Interviewer: Which surface of the target, an HdeA family protein from Hyphomicrobiales, does this minibinder cover?

The target sequence is MTGRFPKIALAAFAGLACALPAAAQDEPVINMQDIDCRTMLKMGGDEQAYTLLYFHGYVSGTKADMVFNGPAFREATDKIMDFCIDNPSAALMEGFEKNR

The starting binder is SSSIKKLIKKLKEAAKKGNTEYFFYFFGQLVFQIKKEKYSDKELQEIFEELKSIFKGKDFAKFFKFGIP

Structure prediction before any mutation:
Amino acid sequence: MTGRFPKIALAAFAGLACALPAAAQDEPVINMQDIDCRTMLKMGGDEQAYTLLYFHGYVSGTKADMVFNGPAFREATDKIMDFCIDNPSAALMEGFEKNR
Amino acid sequence: SSSIKKLIKKLKEAAKKGNTEYFFYFFGQLVFQIKKEKYSDKELQEIFEELKSIFKGKDFAKFFKFGIP
Repeated sequence: MTGRFPKIALAAFAGLACALPAAAQDEPVINMQDIDCRTMLKMGGDEQAYTLLYFHGYVSGTKADMVFNGPAFREATDKIMDFCIDNPSAALMEGFEKNR
Repeated sequence: SSSIKKLIKKLKEAAKKGNTEYFFYFFGQLVFQIKKEKYSDKELQEIFEELKSIFKGKDFAKFFKFGIP
């Protein structure tokens, strides 16, 4: 069983940051933890929303909290967006650290 | 571990219901949990096979294209 997903999932979980600089823009290789604010702000609406929810989940994991609190996440997201607009070169995770 | 199995169950439920917001939220928790704990190659393969079945037939191409080579 060598379907595409196991390779993709391994890449995502293994932190394929080492492959990122060499990747063609047609199929970007991005470690989600290395995304900066400018990259997030340039995302299309669905991609941006899902990226932010991924980061919310990751940060909730660091707090051992499985609860999905939509209203609280929406409020924090507004603050994270404001942080990123003011600090486009900052890491997106810094926005989460300051506002989660 | 039981935490990983619980998160995979939540991912399956979200995918079945088409709840994309819950899906990406719990996927982020799963990634953290996997990075936090060491797993054998066999355990990682089992997790990835579970994820493969969850993503089949879903439009997560944007996320895969963006976050995975």

Designer: Mainly a helical face from target E47 to T62, rich in tyrosine and glycine, and the adjoining loop carrying M66 and F68. The binder's second helix lies along it. Nothing here is measured: structures and outcomes alike are computed predictions. Each mutant of the binder is compared with the reference, the best design so far.

Interviewer: Is L7F/F26I/F66E predicted to be tolerated without loss of affinity?

Designer: No, modelled affinity drops. Binder L7 packs on target M66, F26 grazes it, and F66 lies against target I30 and E47. The binder shifts, and none of the replacements keeps a steady contact. Glutamate plausibly suits neither a greasy isoleucine nor another acid, though all three mutations may contribute.

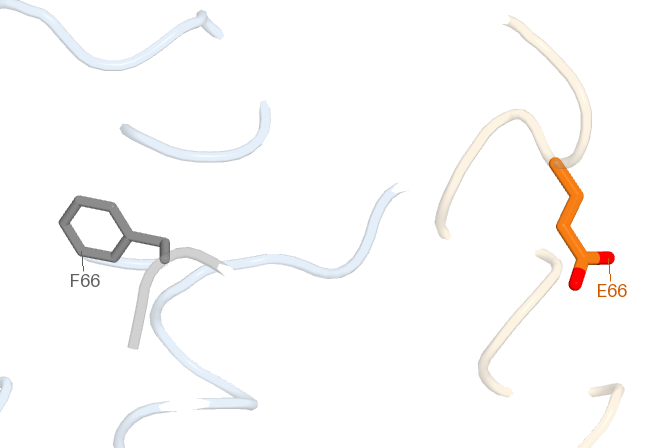
F66E, with no target residue near enough to draw; close-ups show old side chains in gray, new ones in orange and target residues in blue. Here and below, any dashes link polar atoms that lie close in one sampled model; the text goes by what most predictions agree on, which may be fewer bonds.

Interviewer: Does Q29A/F32L impair predicted binding?

Designer: Yes, severely. In the reference, binder Q29 touches target G57 and M66 and hydrogen-bonds to the D65 backbone, while F32 covers target Y58, G61 and T62. The mutant has no reliable placement. Glycines leave room on a helix surface, and smaller side chains may fail to fill it.

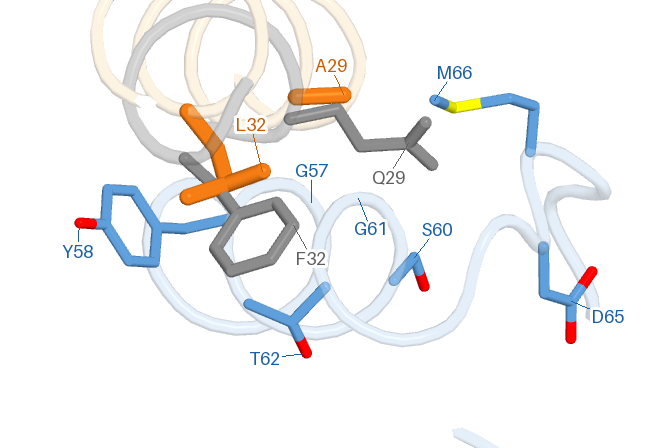
Q29A/F32L near target G57, Y58, G61, T62, D65 and M66.

Interviewer: If T20K/F66L were the only difference, would predicted binding stay the same?

Designer: No, it would increase, and this becomes the reference. Binder K20 packs on target Y50 as threonine did, and its longer chain may suit the ring. L66, in a shifted pose, only brushes target I30 and gives up E47. The contacts don't readily explain the gain.

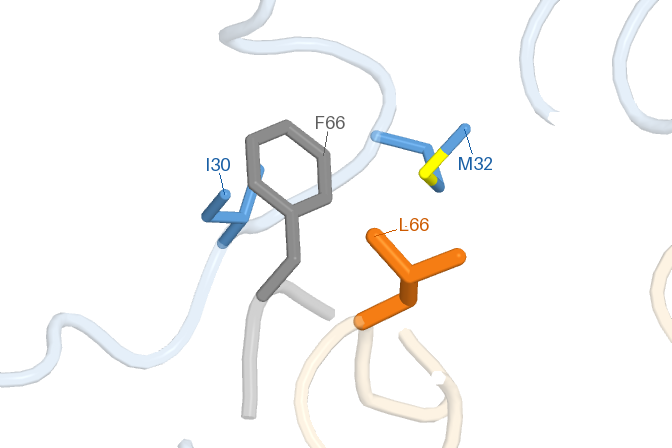
F66L beside target I30 and M32.

Interviewer: Claim: K10W/F32E/L44Y is a better predicted binder than the reference. Agree?

Designer: Disagree; it is predicted to be far worse, with no dependable pose. Binder K10 had rested on target M66, and L44 had no steady contact. Putting a charge where the F32 ring met target Y58 is a likely cost, but the two bulky additions could also hurt.

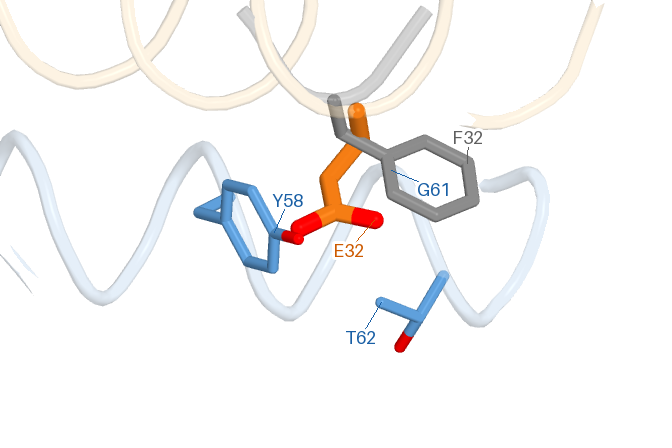
F32E, overlaid on the earlier pose, by target Y58, G61 and T62.

Interviewer: What affinity change is expected for G28F/F64L/I68V?

Designer: A large decrease. Binder G28 sits just off target Y54, G57 and Y58. Phenylalanine there packs on target L53 and Y54, but in a different pose, suggesting that the ring stops the helices approaching as before. Binder position 64 also loses target F5, while 68 makes no steady contact either way.

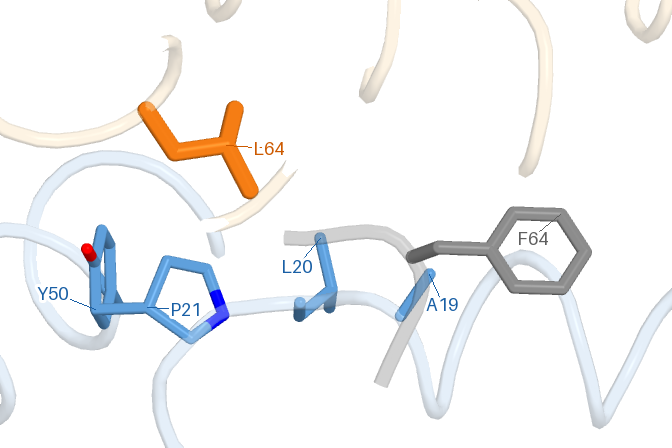
F64L with target A19, L20, P21 and Y50.

Interviewer: Could F32I/F48Y/G67D strengthen predicted binding?

Designer: No, it likely weakens it greatly, and no convincing complex emerges. Binder F48 and G67 had only skimmed target L10 and I30, respectively. Losing the F32 ring over target Y58 may matter, as may adding polar groups at the other two positions.

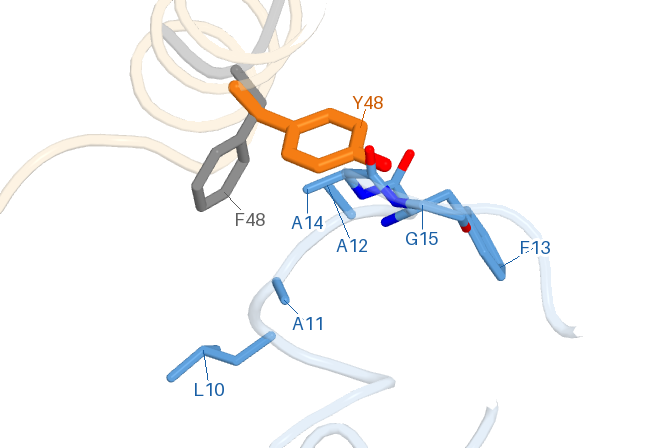
F48Y, overlaid on the earlier pose, near target L10 through G15.

Interviewer: Is K20Y/F27N/D41N tolerated in the prediction?

Designer: No, much of the expected affinity goes, and the placement becomes uncertain. Binder K20 and F27 had packed on target Y50 and Y54, respectively, while D41 had no steady partner. Small, polar asparagine is probably a poor cover for Y54, though it isn't tested alone.

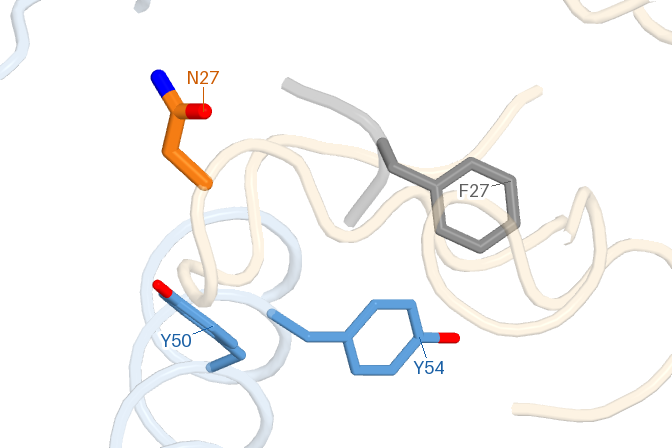
F27N, overlaid on the earlier pose, by target Y50 and Y54.

Interviewer: Does F24Y/Q29I/D59L impair modelled binding?

Designer: No, it improves it, and all three carry forward. Binder Y24 keeps a ring on target Y50. I29 gives up the hydrogen bond to target D65 but keeps G57 and M66 and adds S60, so nonpolar packing seems able to replace that bond. With the pose shifted, binder Y25 also reaches target M66. L59 has no steady contact.

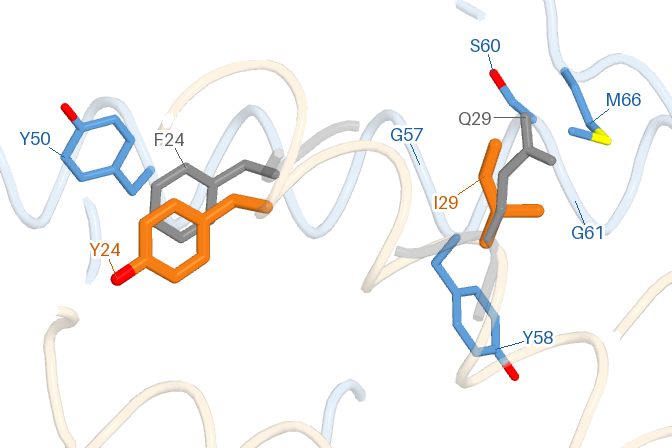
Q29I and F24Y among target Y50, G57, S60 and M66.

Interviewer: With Y22P as the only difference, would predicted binding hold?

Designer: No, it would fall sharply. Binder Y22 packs on target F68, and proline loses that contact. The pose shifts, and binder K62 and F63 let go of target E47 and Y50. Proline lacks a backbone NH, so it may distort the second helix as well as removing a ring.

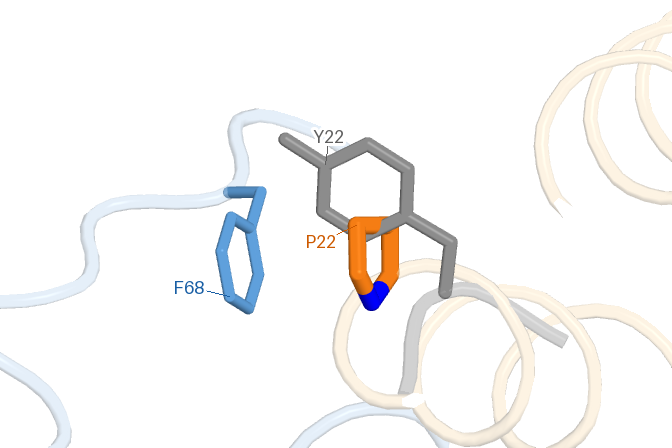
Y22P beside target F68.

Interviewer: Claim: Y25F/F32L/F60Y beats the reference in predicted affinity. Agree?

Designer: Disagree; it comes out far worse, in a different pose. Binder positions 25 and 32 keep their packing partners, but without its hydroxyl F25 loses the hydrogen bonds to target S60 and the V67 backbone. Binder position 60 also leaves target D46 and Y50. Those bonds may help hold the helix in register, but the three effects can't be separated.

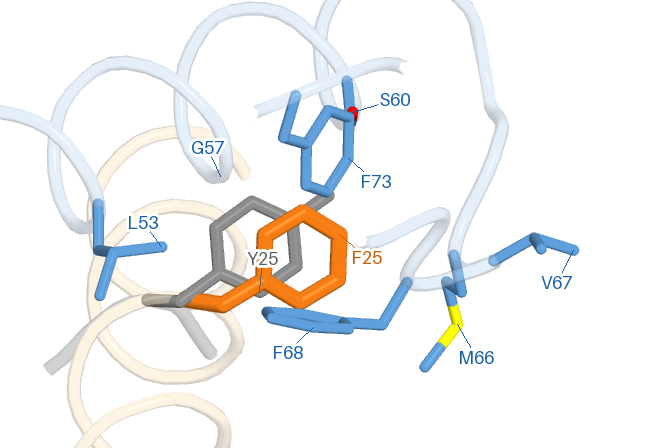
Y25F among target L53, G57, S60, M66, V67, F68 and F73.

Interviewer: What is the expected affinity change for F32I/F60L?

Designer: A steep drop. Binder I32 still touches target Y58, G61 and T62, but L60 loses the contacts with target D46 and Y50. The binder shifts, and a new hydrogen bond from its K36 to the target G61 backbone doesn't compensate. A branched side chain may cover this shallow patch less well than a flat ring.

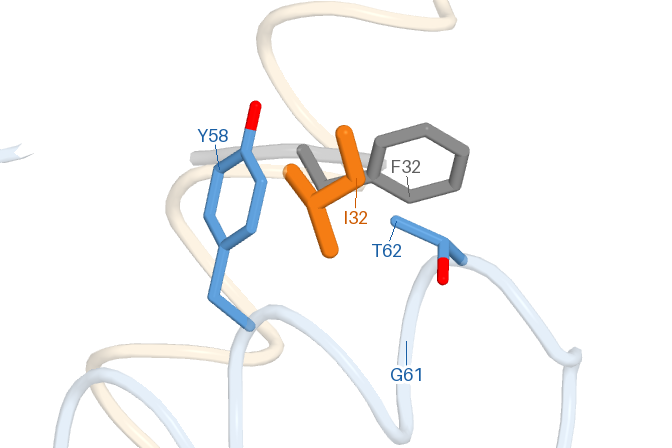
F32I against target Y58, G61 and T62.

Interviewer: Could L44I boost predicted binding?

Designer: Yes, it likely does, and it joins the reference. Neither side chain steadily touches the target, so the effect is presumably indirect, through packing around the binder's third helix. In the shifted pose, binder L59 meets target E47 and Y50, and binder F63 moves from target Y50 to M32.

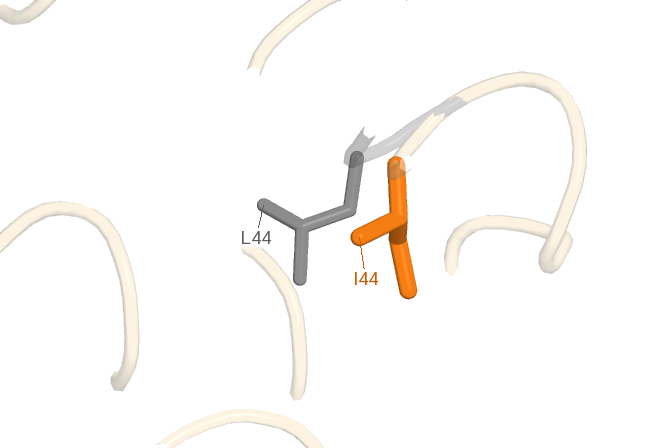
L44I, with no target residue near enough to draw.

Interviewer: Is K6M/F27L/P69N tolerated without loss of modelled affinity?

Designer: Yes, modelled affinity even rises, making this the reference. Binder M6 packs on target M66, where lysine had no steady hold, and L27 keeps target Y54 covered. N69, unlike the proline, hydrogen-bonds to the target I30 backbone and packs on N31. As the pose shifts, binder F63 leaves target M32, regains Y50 and makes a backbone hydrogen bond to Y54, while binder L66 reaches target I35. The gain may come from securing both edges of the site.

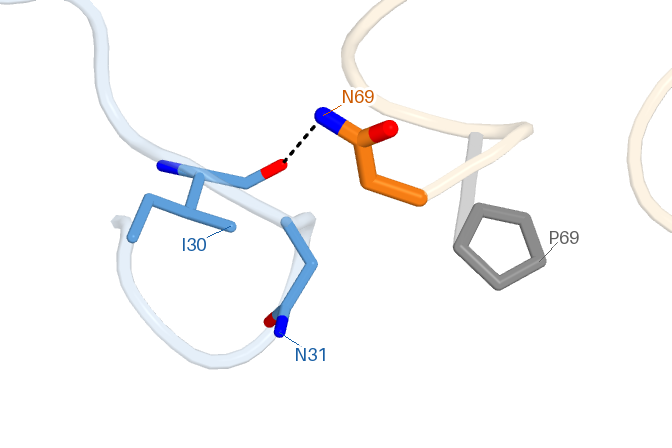
P69N beside target I30 and N31.

Interviewer: Does Y25D/I29M/F32Y impair predicted binding?

Designer: Yes, heavily, leaving no trustworthy pose. Binder Y25 had nestled among target H56, G57, S60, M66, F68 and F73, and a short, charged aspartate is unlikely to fill that largely nonpolar pocket. The changes at binder 29 and 32, over target G57 and G61, may add to the loss.

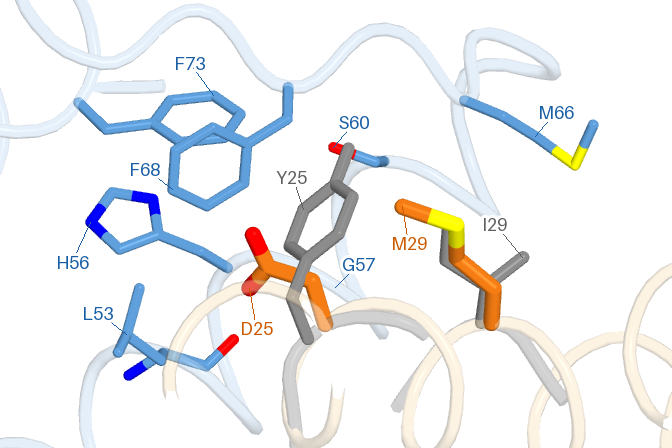
Y25D and I29M, overlaid on the earlier pose, near target H56, G57, S60, M66, F68 and F73.

Interviewer: Would predicted binding stay the same with just Y22M/I29Y/N69F?

Designer: No, it would decrease. Binder M22 still packs on target F68, and Y29 adds contacts with target G61 and D65, along with hydrogen bonds to the G57 and D65 backbones. But F69 loses asparagine's hold on target I30 and N31, and in the shifted pose binder F63 releases target Y50 and Y54. Those losses seem to outweigh the additions.

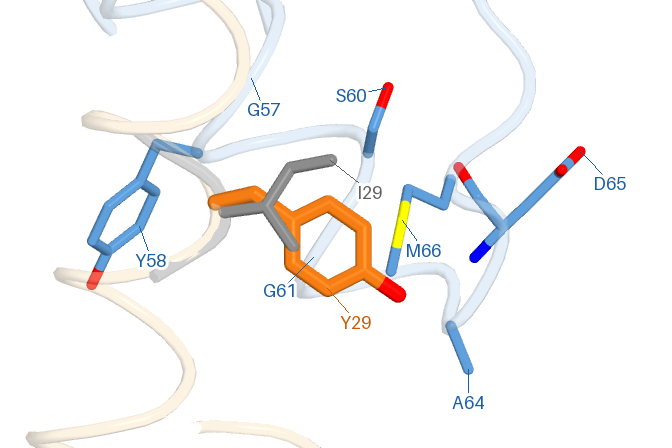
I29Y among target G57, S60, G61, D65 and M66.

Interviewer: Claim: K20E/E21V is the stronger predicted binder. Agree?

Designer: Disagree; it is predicted to be about equal, so the reference stays. Binder E20 still packs on target Y50 and adds a hydrogen bond to it, while V21 keeps target L53 and adds F68. The extra contacts bring no evident benefit, perhaps because these positions are partly exposed to water.

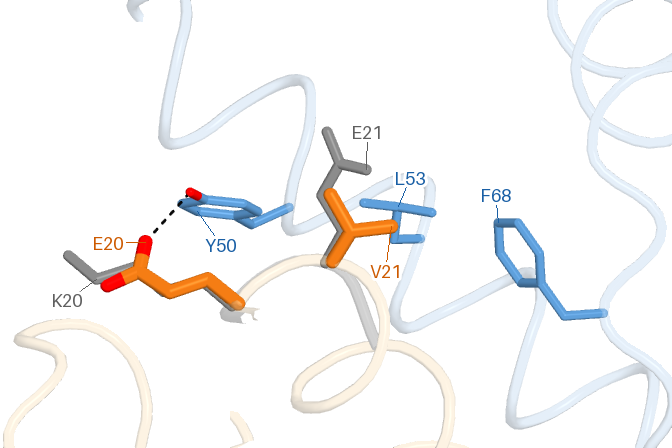
E21V and K20E near target Y50, L53 and F68.

Interviewer: Which design is best overall?

Designer: The one combining K6M/T20K/F24Y/F27L/Q29I/L44I/D59L/F66L/P69N. It is predicted to bind far better than the start, with a confidently modelled interface.

Its sequence is SSSIKMLIKKLKEAAKKGNKEYFYYFLGILVFQIKKEKYSDKEIQEIFEELKSIFKGKLFAKFFKLGIN

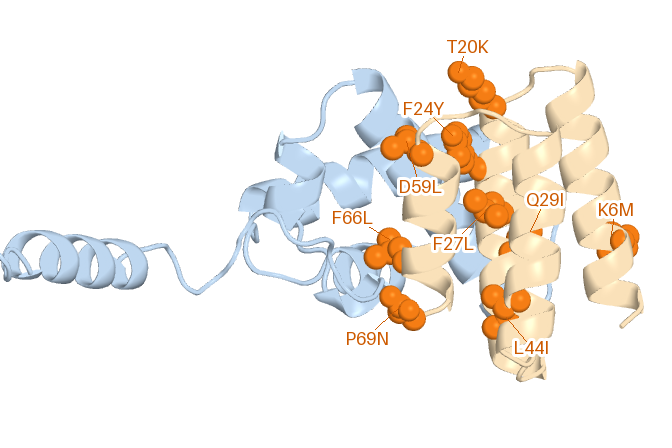
The final complex, with the target pale blue, the binder pale orange and side chains that differ from the start as orange spheres.

Interviewer: So what does this target want from a binder?

Designer: The predictions favor a largely hydrophobic second helix. Binder 25 is best as tyrosine, filling the pocket by target F68 and F73 while hydrogen-bonding to S60 and the loop backbone. Phenylalanine suits binder 32, over target Y58 and G61: every mutant replacing it fares far worse, though always with other mutations present. Aromatics at binder 22 and 24 meet target F68 and Y50, while aliphatic side chains at 27, 29 and 31 cover target Y54, G57 and Y58.

Around that core, the favored design has binder M6 and L7 on target M66, L59 and F63 on target Y50, and K62 in a salt bridge with target E47. Binder L66 and N69 hold the loop at target I30, one by packing and one by hydrogen bonding. Away from the interface, isoleucine is preferred at binder 44.

The predictions argue against proline at binder 22 and, less firmly because the mutations come in groups, against bulk at 28, replacing F60, acids at 25, 32 or 66, and a small polar residue at 27.